# Editing a nanobody against an actinomycete recombinase domain

The target is a resolvase/invertase-type recombinase catalytic domain-containing protein from Actinomycetes, and the sequence used here may be a single domain of it. Its binding site combines helical surface with neighboring loops, and the binder is a 119-residue nanobody (VHH). Nothing here is measured: all structures and all changes in binding are computed predictions.

Target sequence: MKPLIYGYMRSPDEVSDSELDHALSEMERFAEAEGFCYATTFFECQEGSRSAFEELVAELKRAEARHVVVPSLDHLSGHQLLRDHMVERLERVANACVLTPDSA

Starting binder: QVQLQESGGGLVQAGGSLRLSCAASGFTFRLAEMGWYRQAPGKEREFVAAIDKGGSTEYADSVKGRFTISRDNAKNTVYLQMNSLKPEDTAVYYCAALEYRAGGRTTYWGQGTQVTVSS

In silico complex, binder last:
């Protein structure tokens, strides 16, 4: 039985449909290659909001899932302090880690 | 030796304002990313705000529009202007500094300053 992996990405209005499709395809291909079952993607659409990230944390806890894939760490935040906080929150609250397609 | 010294905390009524300061020494302040976190009793430490070396800022959803982070590189100080305070803002507020050096990055923490917002 393959472990679950959830996707998370920022999708502000300036991201084109082709850019979105490419990022989704890379995360799904990464999941398949690494032996995960790709569950779903959480999209952060509103600039400066992290409501979708908090929904992801809740879903990871509910599903007892241990893995999140992002297109790059910048999708968490461009500010390293916030990025580190988000990674720590996933680890502490949901017992989950963050992966990128480049990290393989 | 890195030192971060918070000040400006205290007791304030809801709707009021406070300005927190964090005086920094022992690292190259102008190149560091600075931030504020808070922790209420029985809750996890929560991100509040960050400001990078270029002045770009980010805020937690719960404080956006009410709090403003700023920095003064000449004084090696970062500020948090807190307006329209709510009882939910009651917490110990911590200053954080992120410094990049050869071989990685290090985060430094202040001792914290108590902010109490009464209804």
């Amino acid at each position: 039985m393959k472990p679950l992996i959830y996707g998370y990405m920022r999708s502000p209005d300036e991201v084109s449909d082709s850019e979105l499709d490419h990022a989704l395809s890379e995360m799904e291909r990464f999941a398949e290659a690494e032996g995960f079952c790709y569950a779903t993607t959480f999209f952060e659409c509103q600039e400066g909001s992290r409501s979708a990230f908090e929904e992801l944390v809740a879903e990871l806890k509910r599903a007892e899932a241990r893995h999140v894939v992002v297109p790059s760490l910048d999708h968490l935040s461009g500010h390293q302090l916030l990025r580190d906080h988000m990674v720590e929150r996933l680890e502490r609250v949901a017992n989950a880690c963050v992966l990128t397609p480049d990290s393989a | 030796q890195v030192q971060l010294q918070e000040s400006g905390g205290g007791l304030v009524q809801a709707g009021g304002s406070l300005r927190l300061s964090c005086a920094a020494s022992g690292f190259t302040f102008r190149l560091a990313e600075m931030g504020w976190y808070r922790q209420a009793p029985g809750k996890e430490r929560e991100f509040v705000a960050a400001i990078d070396k270029g002045g770009s800022t980010e805020y937690a959803d719960s404080v956006k529009g009410r709090f403003t982070i700023s920095r003064d590189n000449a004084k090696n100080t970062v500020y948090l202007q807190m307006n329209s305070l709510k009882p939910e803002d009651t917490a110990v507020y911590y200053c954080a500094a992120l410094e990049y050096r050869a071989g990685g990055r290090t985060t430094y923490w202040g001792q914290g300053t108590q902010v109490t917002v009464s209804s």

Residues are numbered sequentially along each chain, without an antibody numbering scheme. The target site includes loop residues G48, S49, G78 and H79 and helical residues R50, Q80, L81, L82, D84, H85 and R92. In the starting model, all three of the binder's CDR loops meet the target around H79 to L81, while the binder's framework reaches farther along the helix. Each variant is made from the best design so far, called the parent, and compared with it.

## R105Y

The R105Y variant is predicted to bind the target more avidly than the parent. In CDR3, binder R105 lies against target Q80 and forms a salt bridge with target D84. Tyrosine gives up the charge pairing but packs against both residues and hydrogen-bonds to them, suggesting that a polar ring suits this spot better than a flexible cation. R105Y is carried forward.

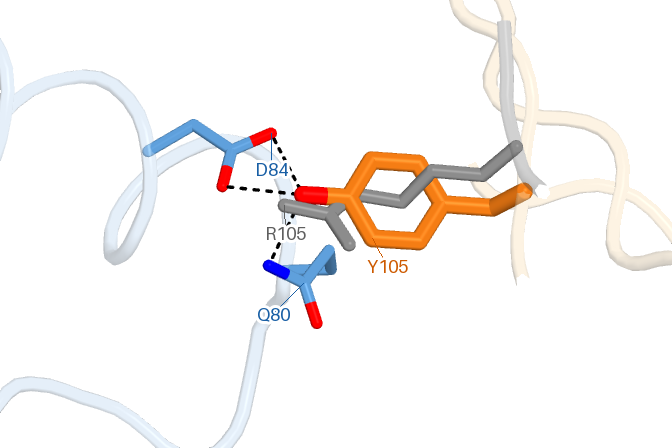
R105Y beside target Q80 and D84, with the old side chain in gray, the new one in orange and target residues in blue. Each close-up shows one of several predicted models, with close polar atoms joined by dashes; the text goes by what most predictions agree on, which may be fewer bonds.

## E58N

E58N is predicted to be highly unfavorable for binding. Binder E58, in CDR2, forms a salt bridge with target R50 and rests against target H79 and L82. With asparagine, the binder cannot be placed reliably. The lost charge may contribute, and a short polar amide may also cover the histidine and leucine poorly. The parent is retained.

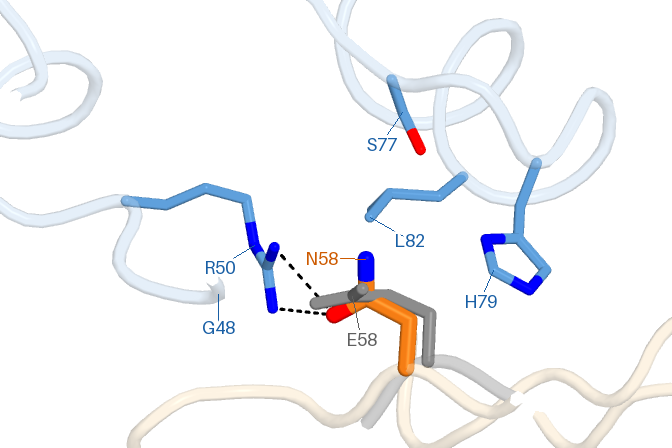
E58N with target G48, R50, S77, H79 and L82.

## Y59R/Y105W

The Y59R/Y105W form of the binder is expected to grip the target far less tightly. In the parent, binder Y59 in CDR2 hydrogen-bonds to target R50 through its backbone, and binder Y105 engages target Q80 and D84. The variant yields no dependable complex. Arginine could be repelled by target R50, or tryptophan could be too bulky, but the two effects cannot be separated. Neither edit is kept.

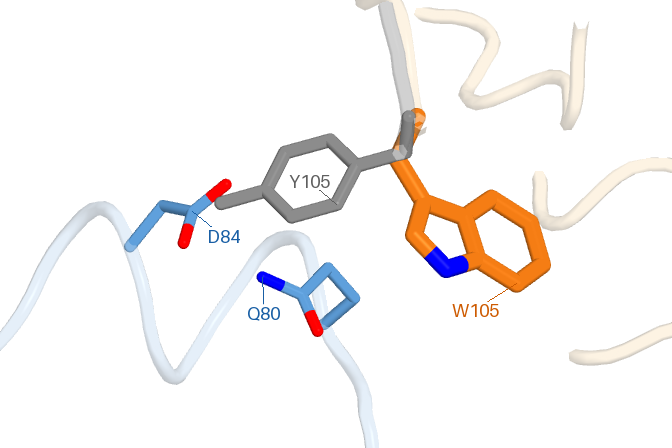
Y105W with target Q80 and D84.

## T57R

The T57R variant's engagement with the target is predicted to remain steady. Binder position 57, in CDR2, only grazes target H79 as either threonine or arginine. It appears too peripheral for the added length and charge to matter, and the parent keeps T57.

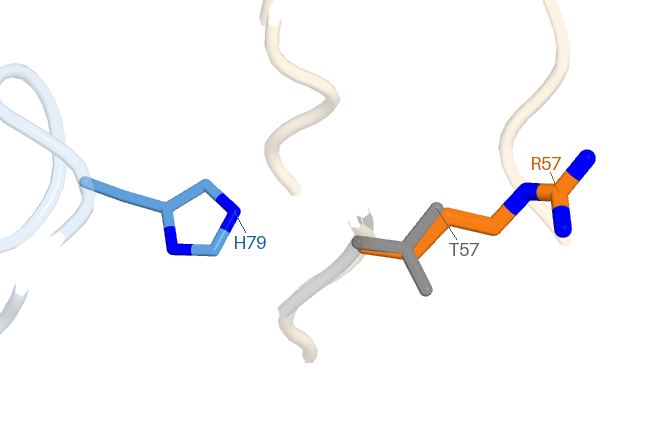
T57R with target H79.

## E33G/L98I

For E33G/L98I, the prediction is strongly unfavorable. Binder E33, in CDR1, lies against target H79, Q80 and L81 and hydrogen-bonds to the backbone of the latter two. Binder L98, in CDR3, also contacts target Q80 and L81. No reliable arrangement emerges for the variant. Glycine cannot supply the glutamate's side-chain hydrogen bonds, which is a plausible cause, although isoleucine's different branching may share the blame. The parent stands.

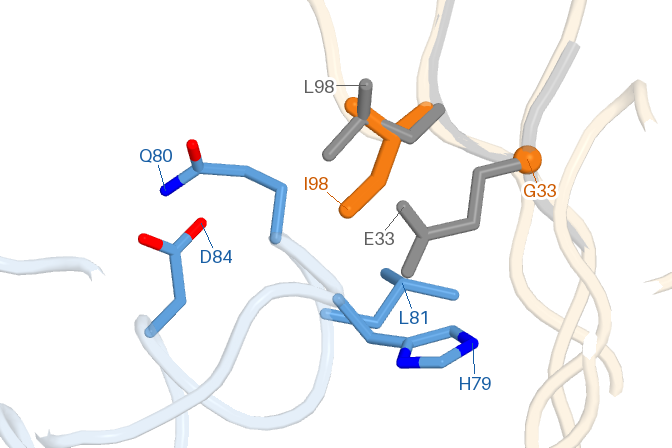
E33G/L98I laid onto the earlier design's pose, with target H79, Q80, L81 and D84.

## E33R/Y105M

The E33R/Y105M variant is expected to bind much less avidly than the parent. Its placement on the target is uncertain, so any explanation rests on the parent's contacts. Arginine cannot accept hydrogen bonds from the target backbone as binder E33 can, and methionine lacks the hydroxyl that binder Y105 offers target Q80 and D84. Either loss could be responsible, and both edits are dropped.

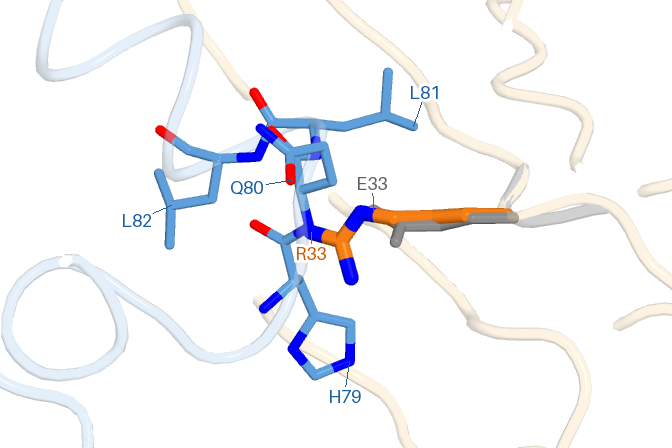
E33R laid onto the earlier design's pose, with target H79, Q80, L81 and L82.

## A50T/L98F

A50T/L98F is computed to be very unfavorable for binding. Binder A50, in CDR2, contacts target H79 and L81, and binder L98 contacts target Q80 and L81. Both edits therefore add bulk around the same target leucine. Crowding is a reasonable inference, though there is no trustworthy model of the complex to confirm it. The parent is unchanged.

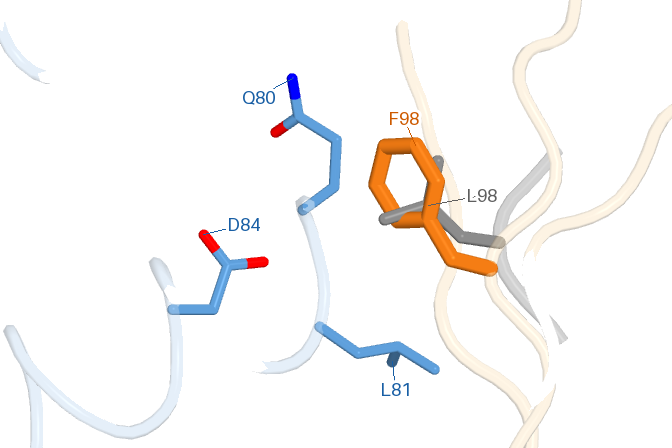
L98F with target Q80, L81 and D84.

## E58V

The E58V form is predicted to grip the target less tightly. Valine preserves the packing against target H79 and L82 but loses the salt bridge to target R50. Elsewhere, binder Y105 loses its hydrogen bond to target Q80. The preserved packing may explain why valine costs less than asparagine does. This variant is not adopted.

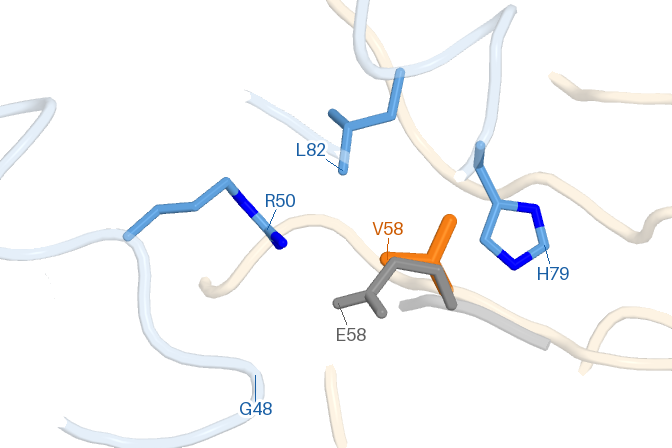
E58V with target G48, R50, H79 and L82.

## E58V/Y105H

The E58V/Y105H variant's engagement with the target is expected to intensify. Binder V58 again contacts target H79 and L82 without a salt bridge, while binder H105 rests on target Q80 and hydrogen-bonds to target D84. Binder K64 comes near the like-charged target R50, and binder A50 loses contact with target H79.

Because E58V alone is unfavorable, the gain can be credited to Y105H, at least alongside V58. The smaller ring may fit better beside target D84, but the contacts do not readily explain the improvement. This variant becomes the parent.

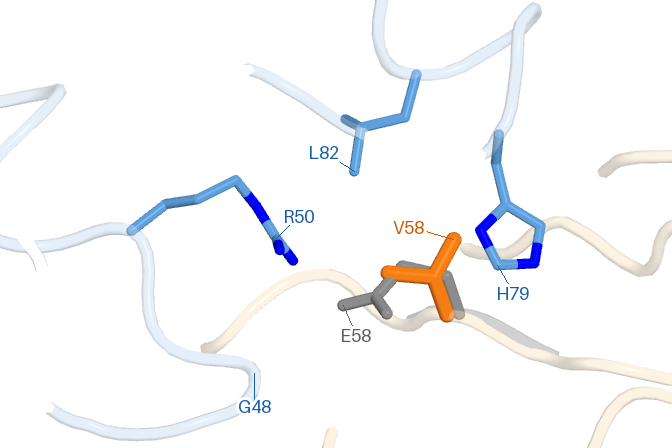
The E58V edit of E58V/Y105H, with target G48, R50, H79 and L82.

## T57R/Y100F/R101K

For T57R/Y100F/R101K, the prediction is essentially no effect. Binder R57 skims target H79 as threonine does, and binder position 101 in CDR3 makes no lasting contact with either side chain. Neighboring F100 settles against target Q80, which Y100 only brushes, yet this closer contact brings no net gain in this combination. The parent is retained.

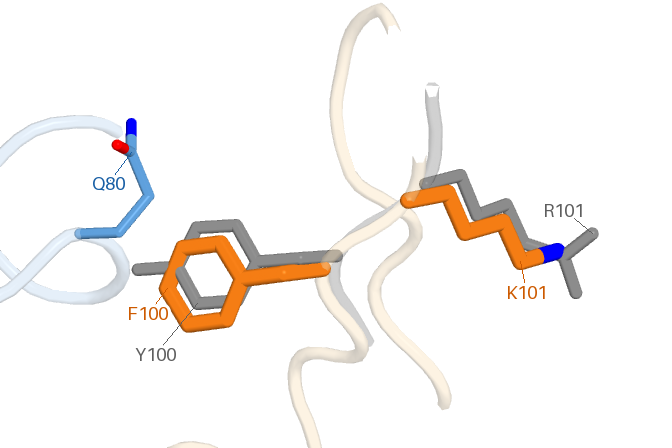
Y100F and R101K with target Q80.

## G54D/L98A/Y100F

The G54D/L98A/Y100F variant is predicted to bind more avidly than the parent. Binder position 54, in CDR2, has no stable target contact before or after. Binder A98 keeps leucine's contacts with target Q80 and L81, and binder F100 closes against target Q80. In addition, binder Y37 and A96 now pack against target L81, and binder A50 regains target H79.

A smaller residue at binder position 98 may let target L81 seat more deeply, consistent with the poor results of variants carrying isoleucine or phenylalanine there. No variant isolates L98A, however, so the credit belongs to the set. All three edits are carried forward.

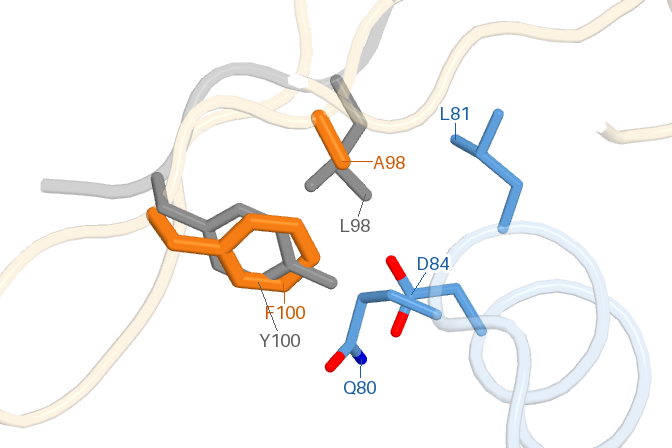
L98A and Y100F with target Q80, L81 and D84.

## D52R/D54S

D52R/D54S is predicted to be highly unfavorable for binding. In CDR2, binder D52 makes only glancing contact with target H79, whereas R52 presses against it. Binder position 54 still has no steady partner. The contacts do not account for the decline, although removing two negative charges and adding a positive one could disturb the loop or its electrostatics. Neither edit is kept.

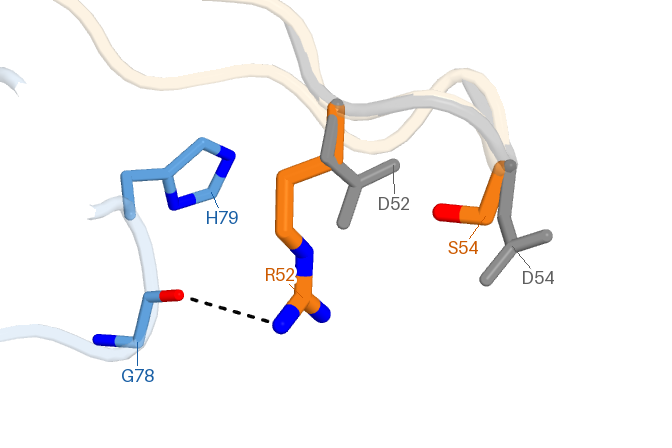
D52R/D54S with target G78 and H79.

## D52L/H105L

The D52L/H105L form is expected to grip the target far less tightly, and its bound position is unresolved. Leucine cannot reproduce the hydrogen bond from binder H105 to target D84. The other edit replaces binder D52, at the fringe of target H79, with a nonpolar group. Either or both may matter, and the parent stands.

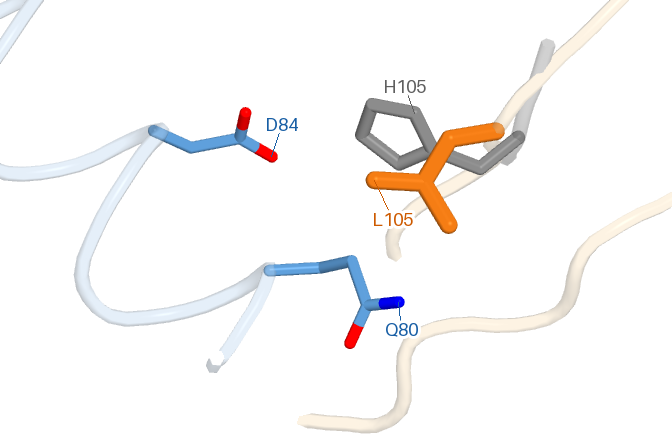
H105L with target Q80 and D84.

## V58E/H105Y

The V58E/H105Y variant's engagement with the target is predicted to fade. Binder E58 restores the salt bridge to target R50 and still contacts target H79 and L82. Binder Y105, however, lies against target Q80 without bonding to target D84, and binder F100 loses its packing with target Q80. The salt bridge apparently does not compensate for these CDR3 losses. The parent keeps V58 and H105.

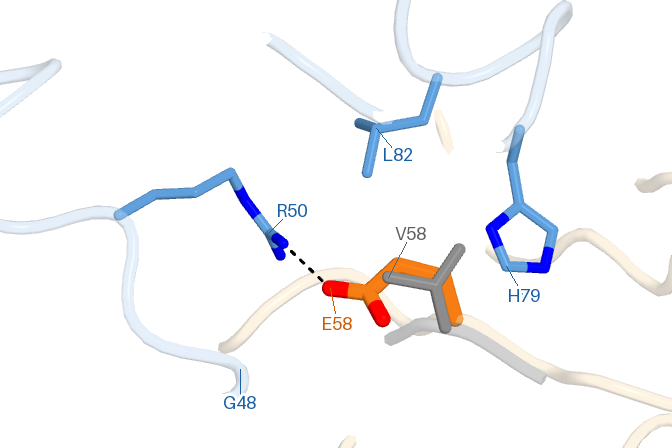
V58E with target G48, R50, H79 and L82.

## S56N

For S56N, the predicted effect on binding is neutral. Binder position 56, in CDR2, hydrogen-bonds to target H79 through its backbone in both forms, which probably explains the tolerance. Binder E44 gains packing against target R92 without evident benefit. The edit is not carried forward.

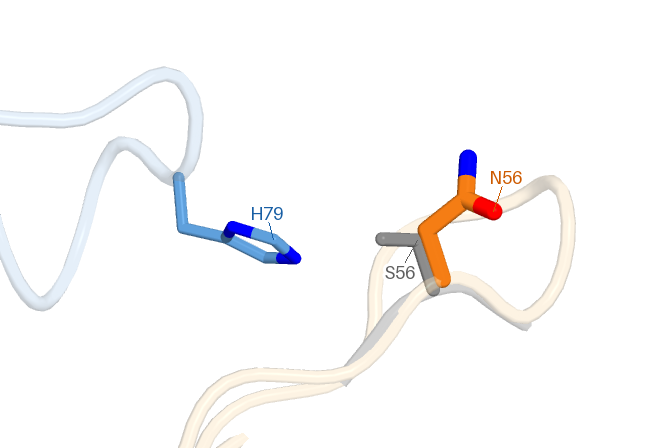
S56N with target H79.

## V58H/H105N

The V58H/H105N variant is expected to bind far less avidly than the parent. It gives no credible bound structure. Histidine may fit poorly where binder V58 meets target H79 and L82, and asparagine may be unable both to cover target Q80 and to reach target D84 as binder H105 does. Their separate effects are unknown, and both edits are dropped.

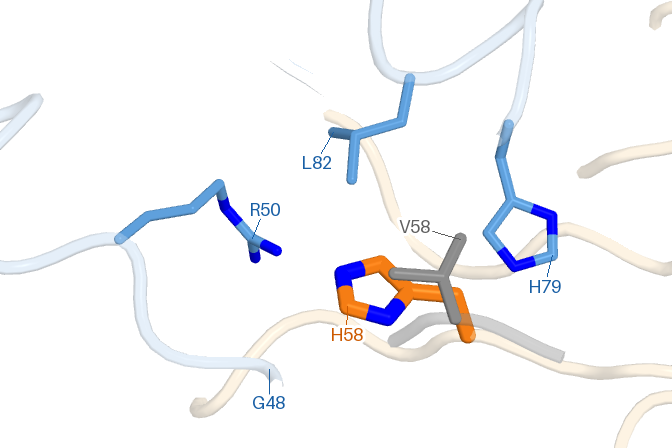
V58H with target G48, R50, H79 and L82.

## The resulting design

The best design is the G54D/L98A/Y100F variant, which differs from the start by G54D/E58V/L98A/Y100F/R105H. It is predicted to bind far better than the starting nanobody, with moderate confidence in the modelled interface.

Final binder: QVQLQESGGGLVQAGGSLRLSCAASGFTFRLAEMGWYRQAPGKEREFVAAIDKDGSTVYADSVKGRFTISRDNAKNTVYLQMNSLKPEDTAVYYCAAAEFRAGGHTTYWGQGTQVTVSS

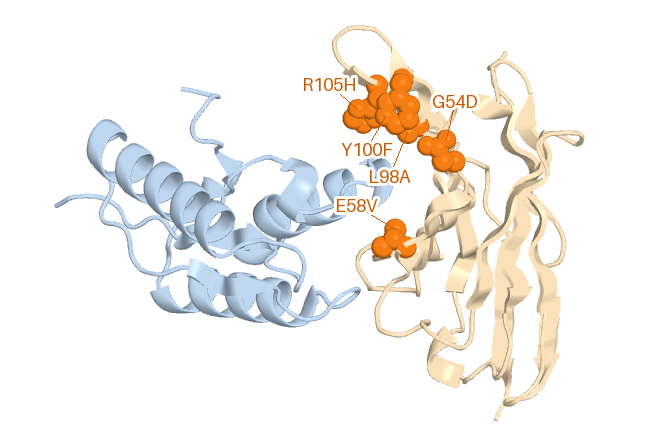
The whole final complex, with the target in pale blue, the binder in pale orange and side chains that differ from the start as orange spheres.

## What this target wants from a binder

The predictions favor a binder that closely surrounds target H79 to L82. Binder E33 supplies an acceptor for the backbone of target Q80 and L81, while binder Y37, F47, A50, A96 and A98 enclose target L81 with aromatic and small nonpolar side chains. Binder F100 adds a ring against target Q80, and binder S56 and Y59 contribute backbone hydrogen bonds. The framework contacts, including the salt bridge from binder E44 to target R92, are untested by edits.

At binder position 105, the predictions favor a polar ring that can lie on target Q80 and hydrogen-bond to target D84, with histidine preferred when position 58 is valine. Position 58 calls for packing against target H79 and L82. Glutamate outperforms valine there alongside Y105, but the best design manages without its salt bridge.

The predictions disfavor asparagine at binder position 58. They also disfavor variants that replace E33 or D52, enlarge A50 and L98 together, introduce R59 or H58, or put tryptophan, methionine, leucine or asparagine at 105, although each of these warnings rests on paired edits. S56N and T57R are tolerated but offer no predicted gain.